Editing a minibinder against a ParB/Sulfiredoxin domain-containing protein

The target is a ParB/Sulfiredoxin domain-containing protein from Bacillaceae.

Target sequence: MKLMKLSPAFKPCQPVEGEEVFANGVIRWNISKMQEYIDAHPEEIEFKQMEMKLLTNEYTNIDLDHVPTVDLSTPIILVEFNPKIQDHLIDGRHRVTRARELGVTTLPAYKLTRDQHILFLASQTGYEAYVRYWNEKARNWYEDERKR

Starting binder sequence: QKMSLAEMKSRMDELADIIEELEEELEESEGEDDDEFEEAAEEIIALILEFFRLEDEIYARTGKIPEFTKERVQ

Structure prediction before any mutation:
């Protein structure tokens, strides 16, 4: 996996009124702008049927009242989170939960590469921390591969 | 010496709250172009890295990425 360099051109994708944000702990993505990007660049975005059993996310705050209302035809969003975890769910937790309840084994998904999803990070500190984290994991990954 | 899964998740919850508070404070000082701003930013970055390392350890033990849960969406 390639190491990242800090881009002097990075600008936080801060949400404005009415926009959705996904927060996964300490990192926040502007989901509204991400969806706009997906819609605008269909030829650059991977689309696939994602096997639900391959998702590694553990969901902790599922709104059970919302689960029955979701539309499973709306693609979930996956990102390259770190060099080892390449299909990380950042949008669609309730759809995945509903799919599993119904025995649906695959869902439509958009997948964004590292370089695509980082454009939507909402803060400079989050971006810089993510770059350092990615590089820390990438160095460890190279060492593991050499030992094989 | 290793932390339990519950202890790691509790620390991650604590870190998320601290980071949120510190990021709000950093935003209020945005426009101050000096060493204090940089030091505050580096503190936040270090805490985010600790959060990620705890997340990695949980993944190593369980095969799952925990979704830490305090959503800050509108």
């Amino acid at each position: 996996m390639k190491l990242m360099k800090l881009s002097p051109a990075f600008k936080p994708c801060q949400p404005v009124e009415g926009e959705e944000v996904f927060a996964n702990g300490v990192i926040r993505w502007n989901i509204s702008k991400m969806q706009e990007y997906i819609d605008a660049h269909p030829e650059e975005i991977e689309f696939k049927q994602m096997e639900m059993k391959l998702l590694t996310n553990e969901y902790t705050n599922i709104d059970l009242d919302h689960v029955p209302t979701v539309d499973l035809s709306t693609p979930i969003i996956l990102v390259e989170f770190n060099p080892k975890i390449q299909d990380h769910l950042i949008d669609g937790r309730h759809r995945v939960t509903r799919a599993r309840e119904l025995g649906v084994t695959t869902l439509p998904a958009y997948k964004l590469t590292r370089d695509q999803h980082i454009l939507f990070l909402a803060s400079q500190t989050g971006y810089e921390a993510y770059v350092r984290y990615w590089n820390e994991k990438a160095r460890n990954w190279y060492e593991d591969e050499r030992k094989r | 010496q290793k932390m339990s899964l519950a202890e790691m998740k509790s620390r991650m919850d604590e870190l998320a709250d601290i980071i949120e508070e510190l990021e709000e404070e950093l935003e209020e000082s945005e426009g101050e172009d000096d060493d204090e701003f940089e030091e505050a930013a580096e503190e936040i970055i270090a805490l985010i890295l600790e959060f990620f390392r705890l997340e990695d350890e949980i993944y190593a033990r369980t095969g799952k990425i925990p979704e830490f849960t305090k959503e800050r969406v509108q």

Every structure here is predicted, and every verdict on binding is computed from those structures rather than measured.

Step 1. Glu27Tyr changes a residue in the binder's first helix that has no steady contact with the target. Where does this variant stand relative to the starting design in predicted binding? Result: Level with it. The tyrosine only grazes the target's Gln124 and Thr125, probably too lightly to matter. The starting sequence remains the working design.

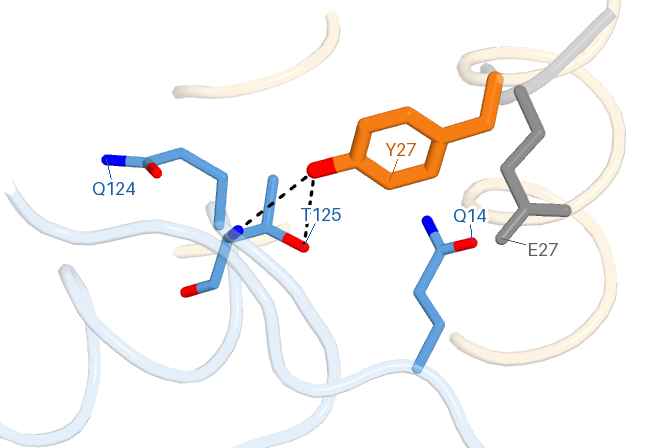
Glu27Tyr near the target's Gln14, Gln124 and Thr125, with the old side chain in gray, the new one in orange and target residues in blue. The close-ups each come from a single predicted structure, whose polar contacts are dashed; a bond that most other predictions lack is treated as absent in the text.

Step 2. Phe51His replaces a ring in the binder's second helix that rests on the target's Gly25 and Val26. Is it predicted to strengthen the binder's hold? Result: Yes, predicted binding strengthens, and the edit joins the working design. Histidine lies against the target's Asn24 and Val26, and the binder's Glu55 gains a hydrogen bond to Asn24, although its Glu67 loses backbone bonds to the target's Glu58 and Thr60. A smaller, more polar ring may fit better beside the asparagine.

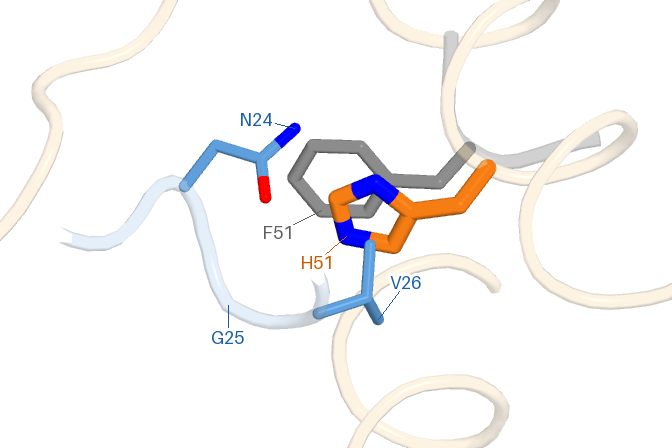
Phe51His with the target's Asn24, Gly25 and Val26.

Step 3. Ile19Val shortens a first-helix side chain that touches the target's Val26. Does it strengthen modelled binding? Result: No, modelled binding stays about the same. Valine still reaches Val26, so the extra carbon of isoleucine seems dispensable. The working design keeps Ile19.

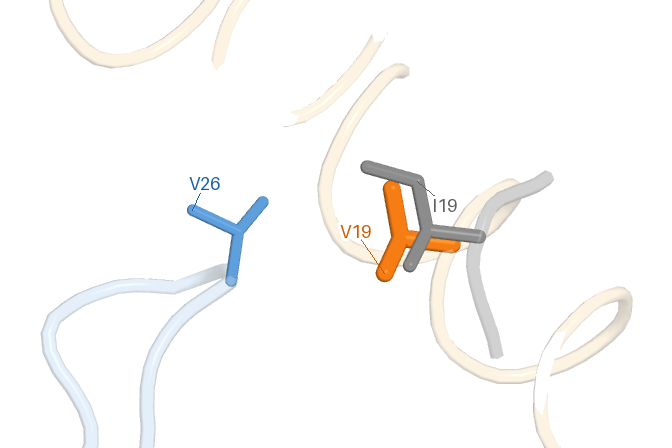
Ile19Val with the target's Val26.

Step 4. Ile45Gln, Glu55His and Ile65Gln come together. In the second helix, Ile45 sits against the target's Thr125, Glu128, Ala129 and Arg132, and Glu55 hydrogen-bonds to its Asn24. Ile65, in the binder's loop, touches the target's Phe81, Ile85 and His88 and forms backbone bonds with Thr56 and Glu58. How does this variant compare with the working design in predicted binding? Result: It falls behind and is dropped. Gln45 hydrogen-bonds to Glu128 and Arg132, His55 trades Asn24 for Phe81, and Gln65 bonds to Thr56 and His88 but loses the backbone link to Glu58. The binder's Ile44, Ile48 and Phe52 each lose some packing. New polar bonds may not repay lost hydrophobic contact, but no single edit can be blamed.

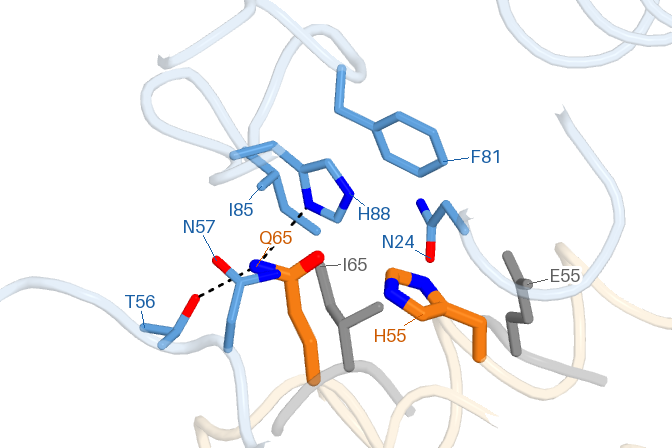
Ile65Gln and Glu55His with the target's Asn24, Thr56, Asn57, Phe81, Ile85 and His88.

Step 5. His51Tyr enlarges the ring lying against the target's Asn24 and Val26. Is the binder expected to hold on more tightly? Result: No, predicted binding gets weaker, so His51 stays. Tyrosine hydrogen-bonds to the Asn24 backbone and covers Gly25 and Val26, but the binder's Glu55 loses its bond to Asn24, its Ile48 leaves the target's Ile27, and its Phe52 leaves Tyr130. Two new salt bridges to the target's Arg28 do not compensate. Since histidine outperforms both phenylalanine and tyrosine, this spot seems to prefer a compact ring.

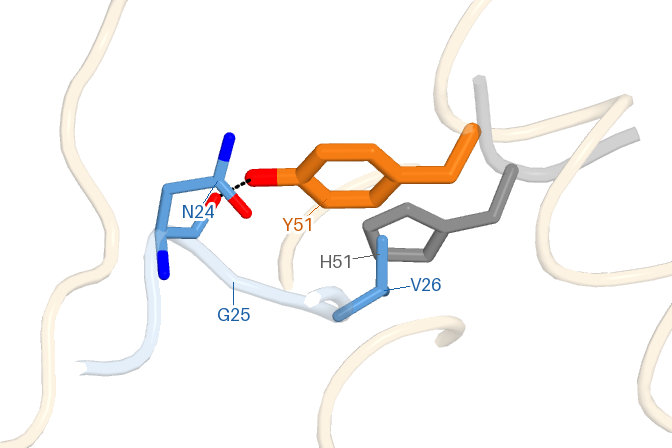
His51Tyr with the target's Asn24, Gly25 and Val26.

Step 6. Lys64Arg alters a binder loop residue that touches the target's Thr56. Does it improve computed binding? Result: No, computed binding stays about the same, and Lys64 is retained. Arginine hydrogen-bonds to the backbone of the target's Leu55 and lies against Glu58, but its positive charge comes near the target's Arg100. These effects may cancel.

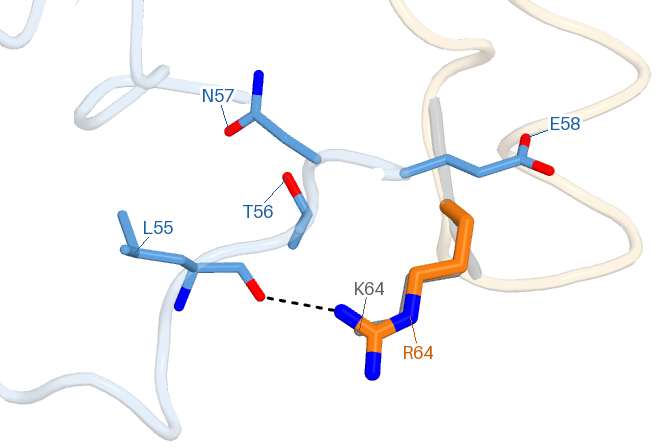
Lys64Arg with the target's Leu55, Thr56, Asn57 and Glu58.

Step 7. Ile45Glu puts a negative charge where the second helix meets the target's Thr125, Glu128, Ala129 and Arg132. Where does predicted binding stand against the working design? Result: Behind it, so Ile45 stays. Glutamate forms a salt bridge with Arg132, but it also approaches the like-charged Glu128 and loses Ala129. Isoleucine probably suits this patch because it covers the alanine and the carbon stems of both charged residues without repelling either. That reading also fits the setback in step 4, which includes Gln45.

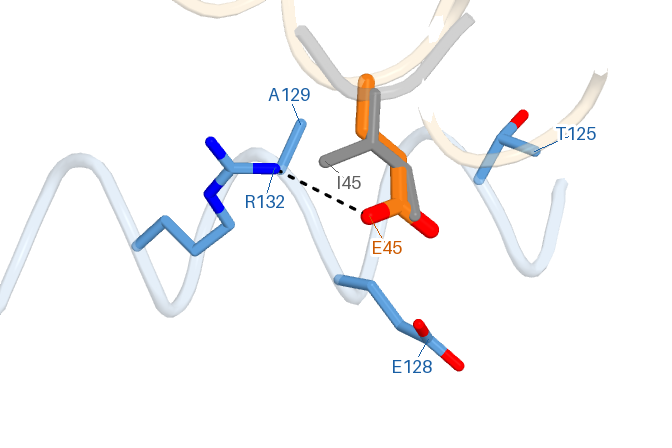
Ile45Glu with the target's Thr125, Glu128, Ala129 and Arg132.

Step 8. Phe68Asp removes a ring from the binder's loop that, in the working design, touches the target's Phe22, Ala23, Asn24, Trp29 and Phe81. Does it tighten the predicted hold? Result: No, the predicted hold stays roughly where it is, and the edit is not kept. Aspartate still touches Phe22 and Asn24, hydrogen-bonds to Asn57 and makes a backbone bond to Arg93, while the binder's Glu67 loses its salt bridge to that arginine. The ring appears replaceable despite its many neighbors.

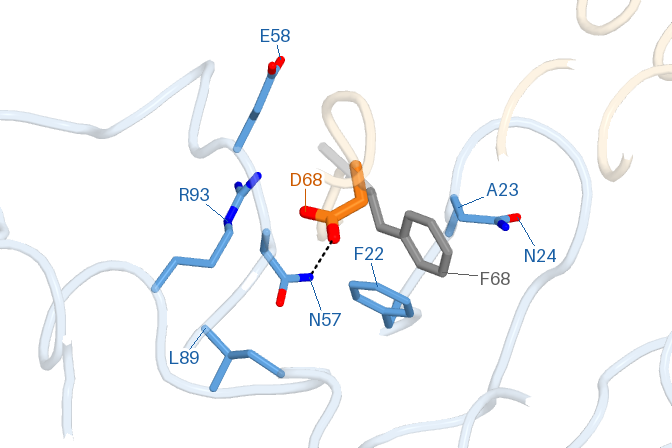
Phe68Asp with the target's Phe22, Ala23, Asn24, Asn57, Glu58, Leu89 and Arg93.

Step 9. Ile19Val, Glu20Arg and Phe68Gly are combined. In the first helix, Ile19 touches the target's Val26 and Glu20 has no steady partner, while the loop's Phe68 lies among the target's Phe22, Ala23, Asn24, Trp29 and Phe81. Do these edits strengthen modelled binding? Result: Yes, modelled binding strengthens, and all three enter the working design. Val19 keeps its contact, Arg20 finds no partner, and Gly68 gives up the ring's packing for a backbone hydrogen bond to the target's Arg93. The binder's Lys9 gains a salt bridge to the target's Glu58, and its Glu23 a hydrogen bond to Ser123. Glycine may let the loop settle more easily, and Arg20 may complement the target's acidic surface at a distance. Neither is tested alone, and Val19 by itself is neutral in step 3, so the credit belongs to the combination.

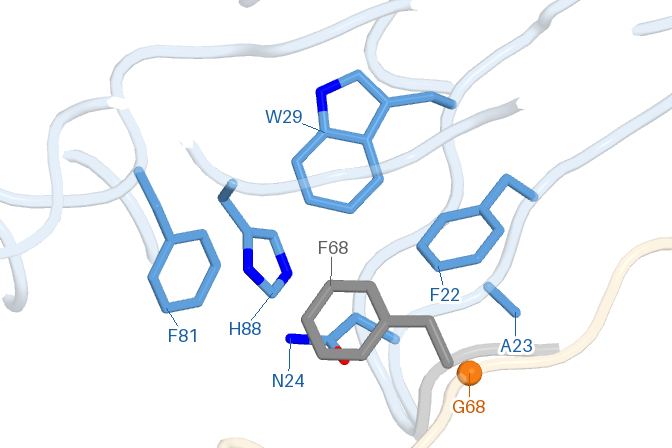
Phe68Gly with the target's Phe22, Ala23, Asn24, Trp29, Phe81 and His88.

Step 10. Ser10Ala changes a first-helix residue with no steady target contact. How does the variant compare with the working design in expected binding? Result: The two are level. Alanine generally favors helices, but it makes no target contact either, which likely explains the tie. Ser10 remains.

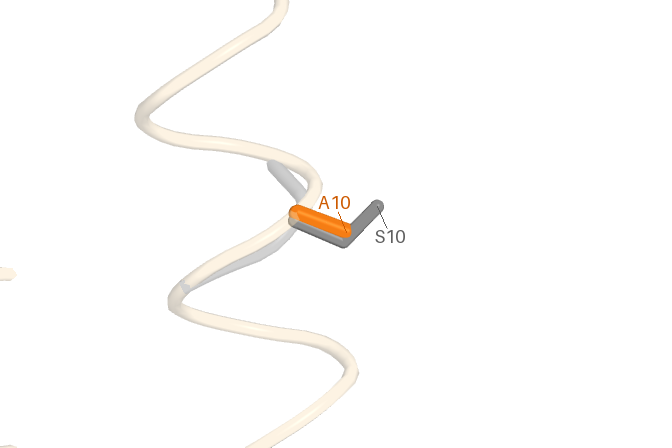
Ser10Ala, with no target residue close enough to be drawn.

Step 11. Tyr59Glu, Lys64Arg and Thr69Ser arrive together. Tyr59, in the second helix, rests on the target's Thr56 and Ile85. Lys64 touches Thr56 and bonds to the Leu55 backbone near Arg100, and Thr69, in the binder's strand, pairs its backbone with the target's Ala23. Do they strengthen the modelled hold? Result: No, it stays roughly the same, and none is kept. Glu59 retains Ile85 and forms a salt bridge with the target's Lys84, Arg64 shifts to Glu58, and Ser69 preserves the backbone pairing. The new salt bridge may offset the lost contacts with Thr56 and Leu55.

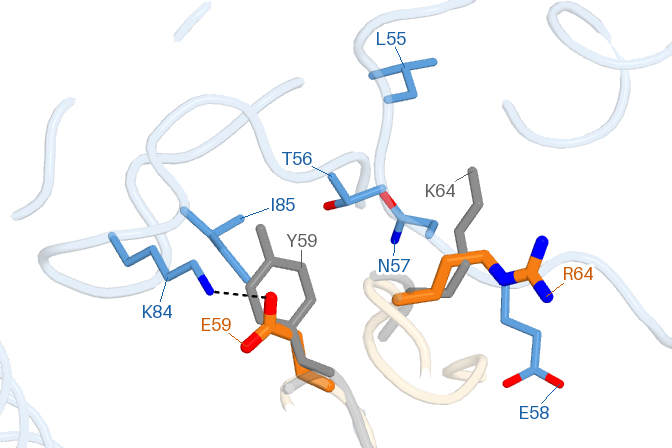
Lys64Arg and Tyr59Glu with the target's Leu55, Thr56, Asn57, Glu58, Lys84 and Ile85.

Step 12. Phe52Leu shrinks a second-helix residue nestled among the target's Ile27, Phe81, Tyr130 and Tyr133. Does it strengthen predicted binding? Result: No, predicted binding stays about the same, and Phe52 is retained. Leucine reaches only Ile27 and Tyr133. A smaller hydrophobic side chain seems sufficient, though the contacts do not explain why leaving Phe81 and Tyr130 costs so little.

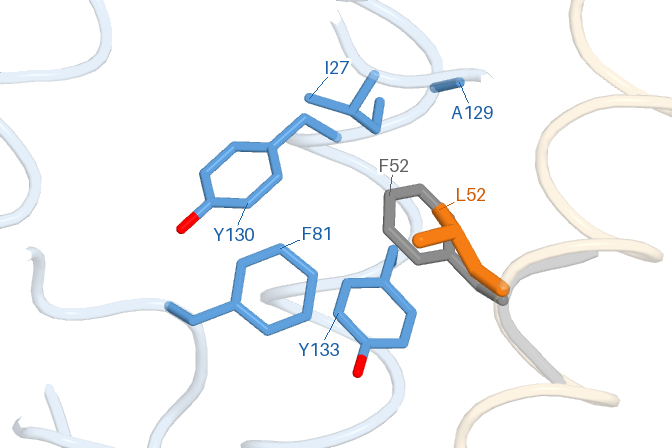
Phe52Leu with the target's Ile27, Phe81, Ala129, Tyr130 and Tyr133.

Step 13. Glu67Ala trims a binder loop residue that touches the target's Glu58 and Tyr59, hydrogen-bonds to Thr60 and forms a salt bridge with Arg93. Where does the variant stand in computed binding? Result: Level with the working design, which keeps Glu67. Alanine merely touches Glu58 and Thr60, while the binder's His51 gains a bond to the target's Asn24 backbone. The lost polar bonds may be worth little because water competes for them.

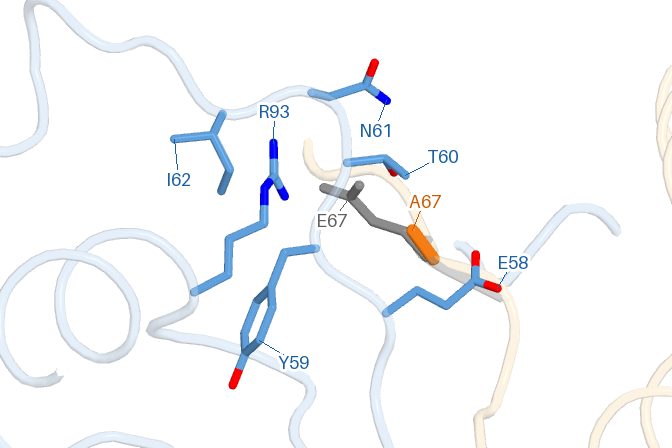
Glu67Ala with the target's Glu58, Tyr59, Thr60, Asn61, Ile62 and Arg93.

Step 14. Ile48Gln, Glu55Phe and Thr69Ser are applied together. In the second helix, Ile48 touches the target's Val26, Ile27, Thr125 and Ala129, and Glu55 bonds to its Asn24. The strand's Thr69 pairs with the target's Ala23. Is a firmer hold predicted? Result: No, the predicted hold is roughly unchanged, and the edits are set aside. Gln48 loses only Ile27, Phe55 lies against Asn24 and Phe81, and Ser69 keeps the backbone pairing. Added aromatic packing may balance the losses, and the hydrogen bond from Glu55 appears not to be essential.

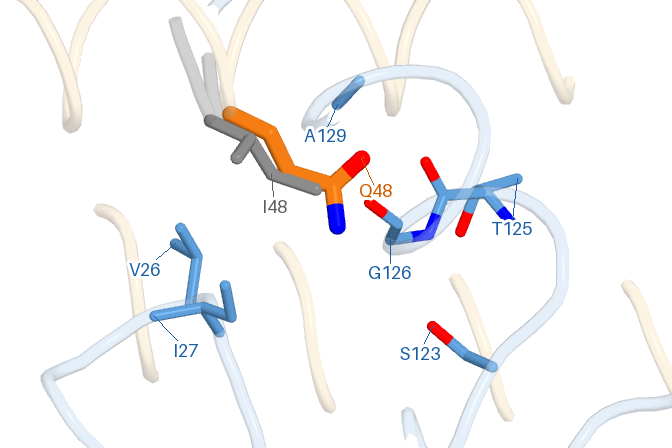
Ile48Gln with the target's Val26, Ile27, Ser123, Thr125, Gly126 and Ala129.

Step 15. Lys64Arg is now made alone on the updated working design, where the lysine bonds to the target's Leu55 backbone and touches Thr56, near Arg100. Does it improve modelled binding? Result: No, modelled binding stays about the same, and Lys64 stays. Arginine moves onto the target's Glu58 and remains close to Arg100. Both side chains carry a positive charge into the same neighborhood, which may be why they are interchangeable.

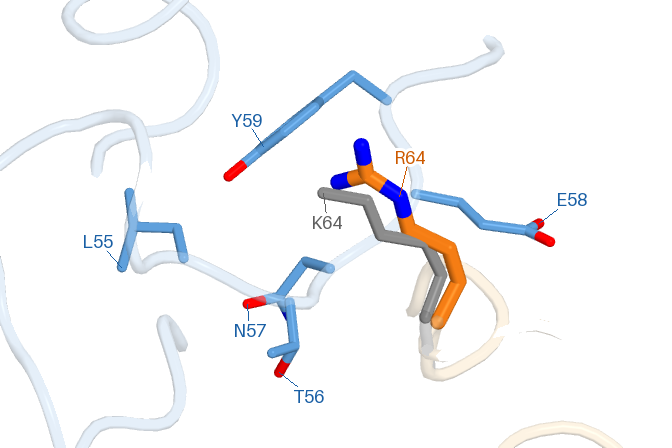
Lys64Arg with the target's Leu55, Thr56, Asn57, Glu58 and Tyr59.

Step 16. Arg20Ser, Leu26Ala and Leu49Pro are combined. In the first helix, Arg20 has no steady partner and Leu26 grazes the target's Thr125. In the second, Leu49 rests on the target's Arg132 and Tyr133. How does predicted binding compare with the working design? Result: It falls far behind, and the edits are discarded. Ser20 just brushes the target's Arg28, and neither Ala26 nor Pro49 holds a contact. Salt bridges from the binder's Lys9 to Glu58 and its Glu42 to Arg132 disappear. Proline is the likeliest cause, since it lacks the backbone NH needed in mid-helix, but it is not tested alone.

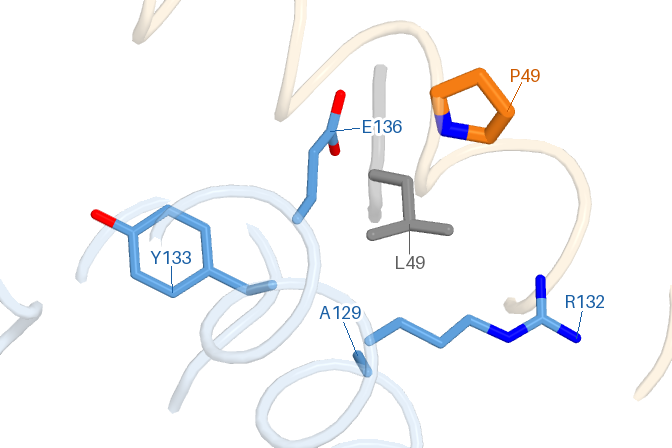
Leu49Pro with the target's Ala129, Arg132, Tyr133 and Glu136.

The best design overall is the one from step 9, carrying Ile19Val, Glu20Arg, Phe51His and Phe68Gly. It is predicted to bind better than the start, and its interface is modelled with confidence.

Final binder sequence: QKMSLAEMKSRMDELADIVRELEEELEESEGEDDDEFEEAAEEIIALILEHFRLEDEIYARTGKIPEGTKERVQ

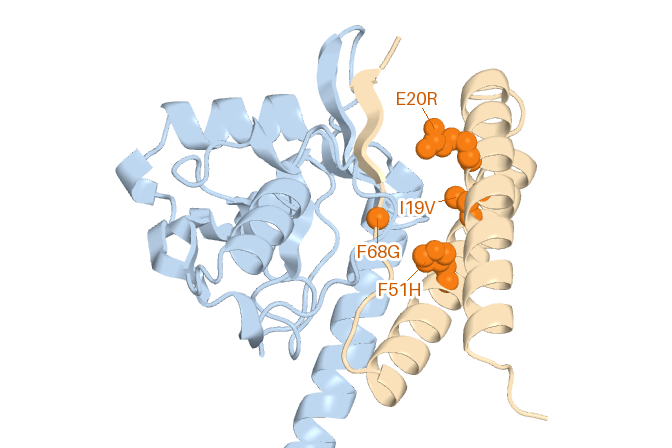
The whole final complex, with the target in pale blue, the binder in pale orange and side chains that differ from the start as orange spheres.

The predictions favor an unbroken second helix that presents a hydrophobic face, through the binder's Ile45, Ile48, Leu49 and Phe52, to the target's Val26, Ile27, Phe81 and helical stretch from Thr125 to Tyr133. Position 45 does best as isoleucine among the residues tried, 52 accepts leucine, and 48 tolerates glutamine alongside other edits. Beside the target's Asn24 and Val26, binder position 51 favors compact, polar histidine. Salt bridges from the binder's Glu42, Arg53 and Asp56 to the target's Arg132, Glu136 and Lys137 flank this face, though none is edited directly.

The binder's loop and strand attach largely through backbone bonds: Ile65 to the target's Thr56 and Glu58, Gly68 to Arg93, and Thr69, Glu71 and Val73 along the target's strand from Gly18 to Ala23. Side chains at 64, 67 and 69 show some freedom, and glycine at 68 is favored in combination with Val19 and Arg20. The predictions argue against glutamate at 45, tyrosine at 51, the combination of Gln45, His55 and Gln65, and, most likely, proline within the second helix.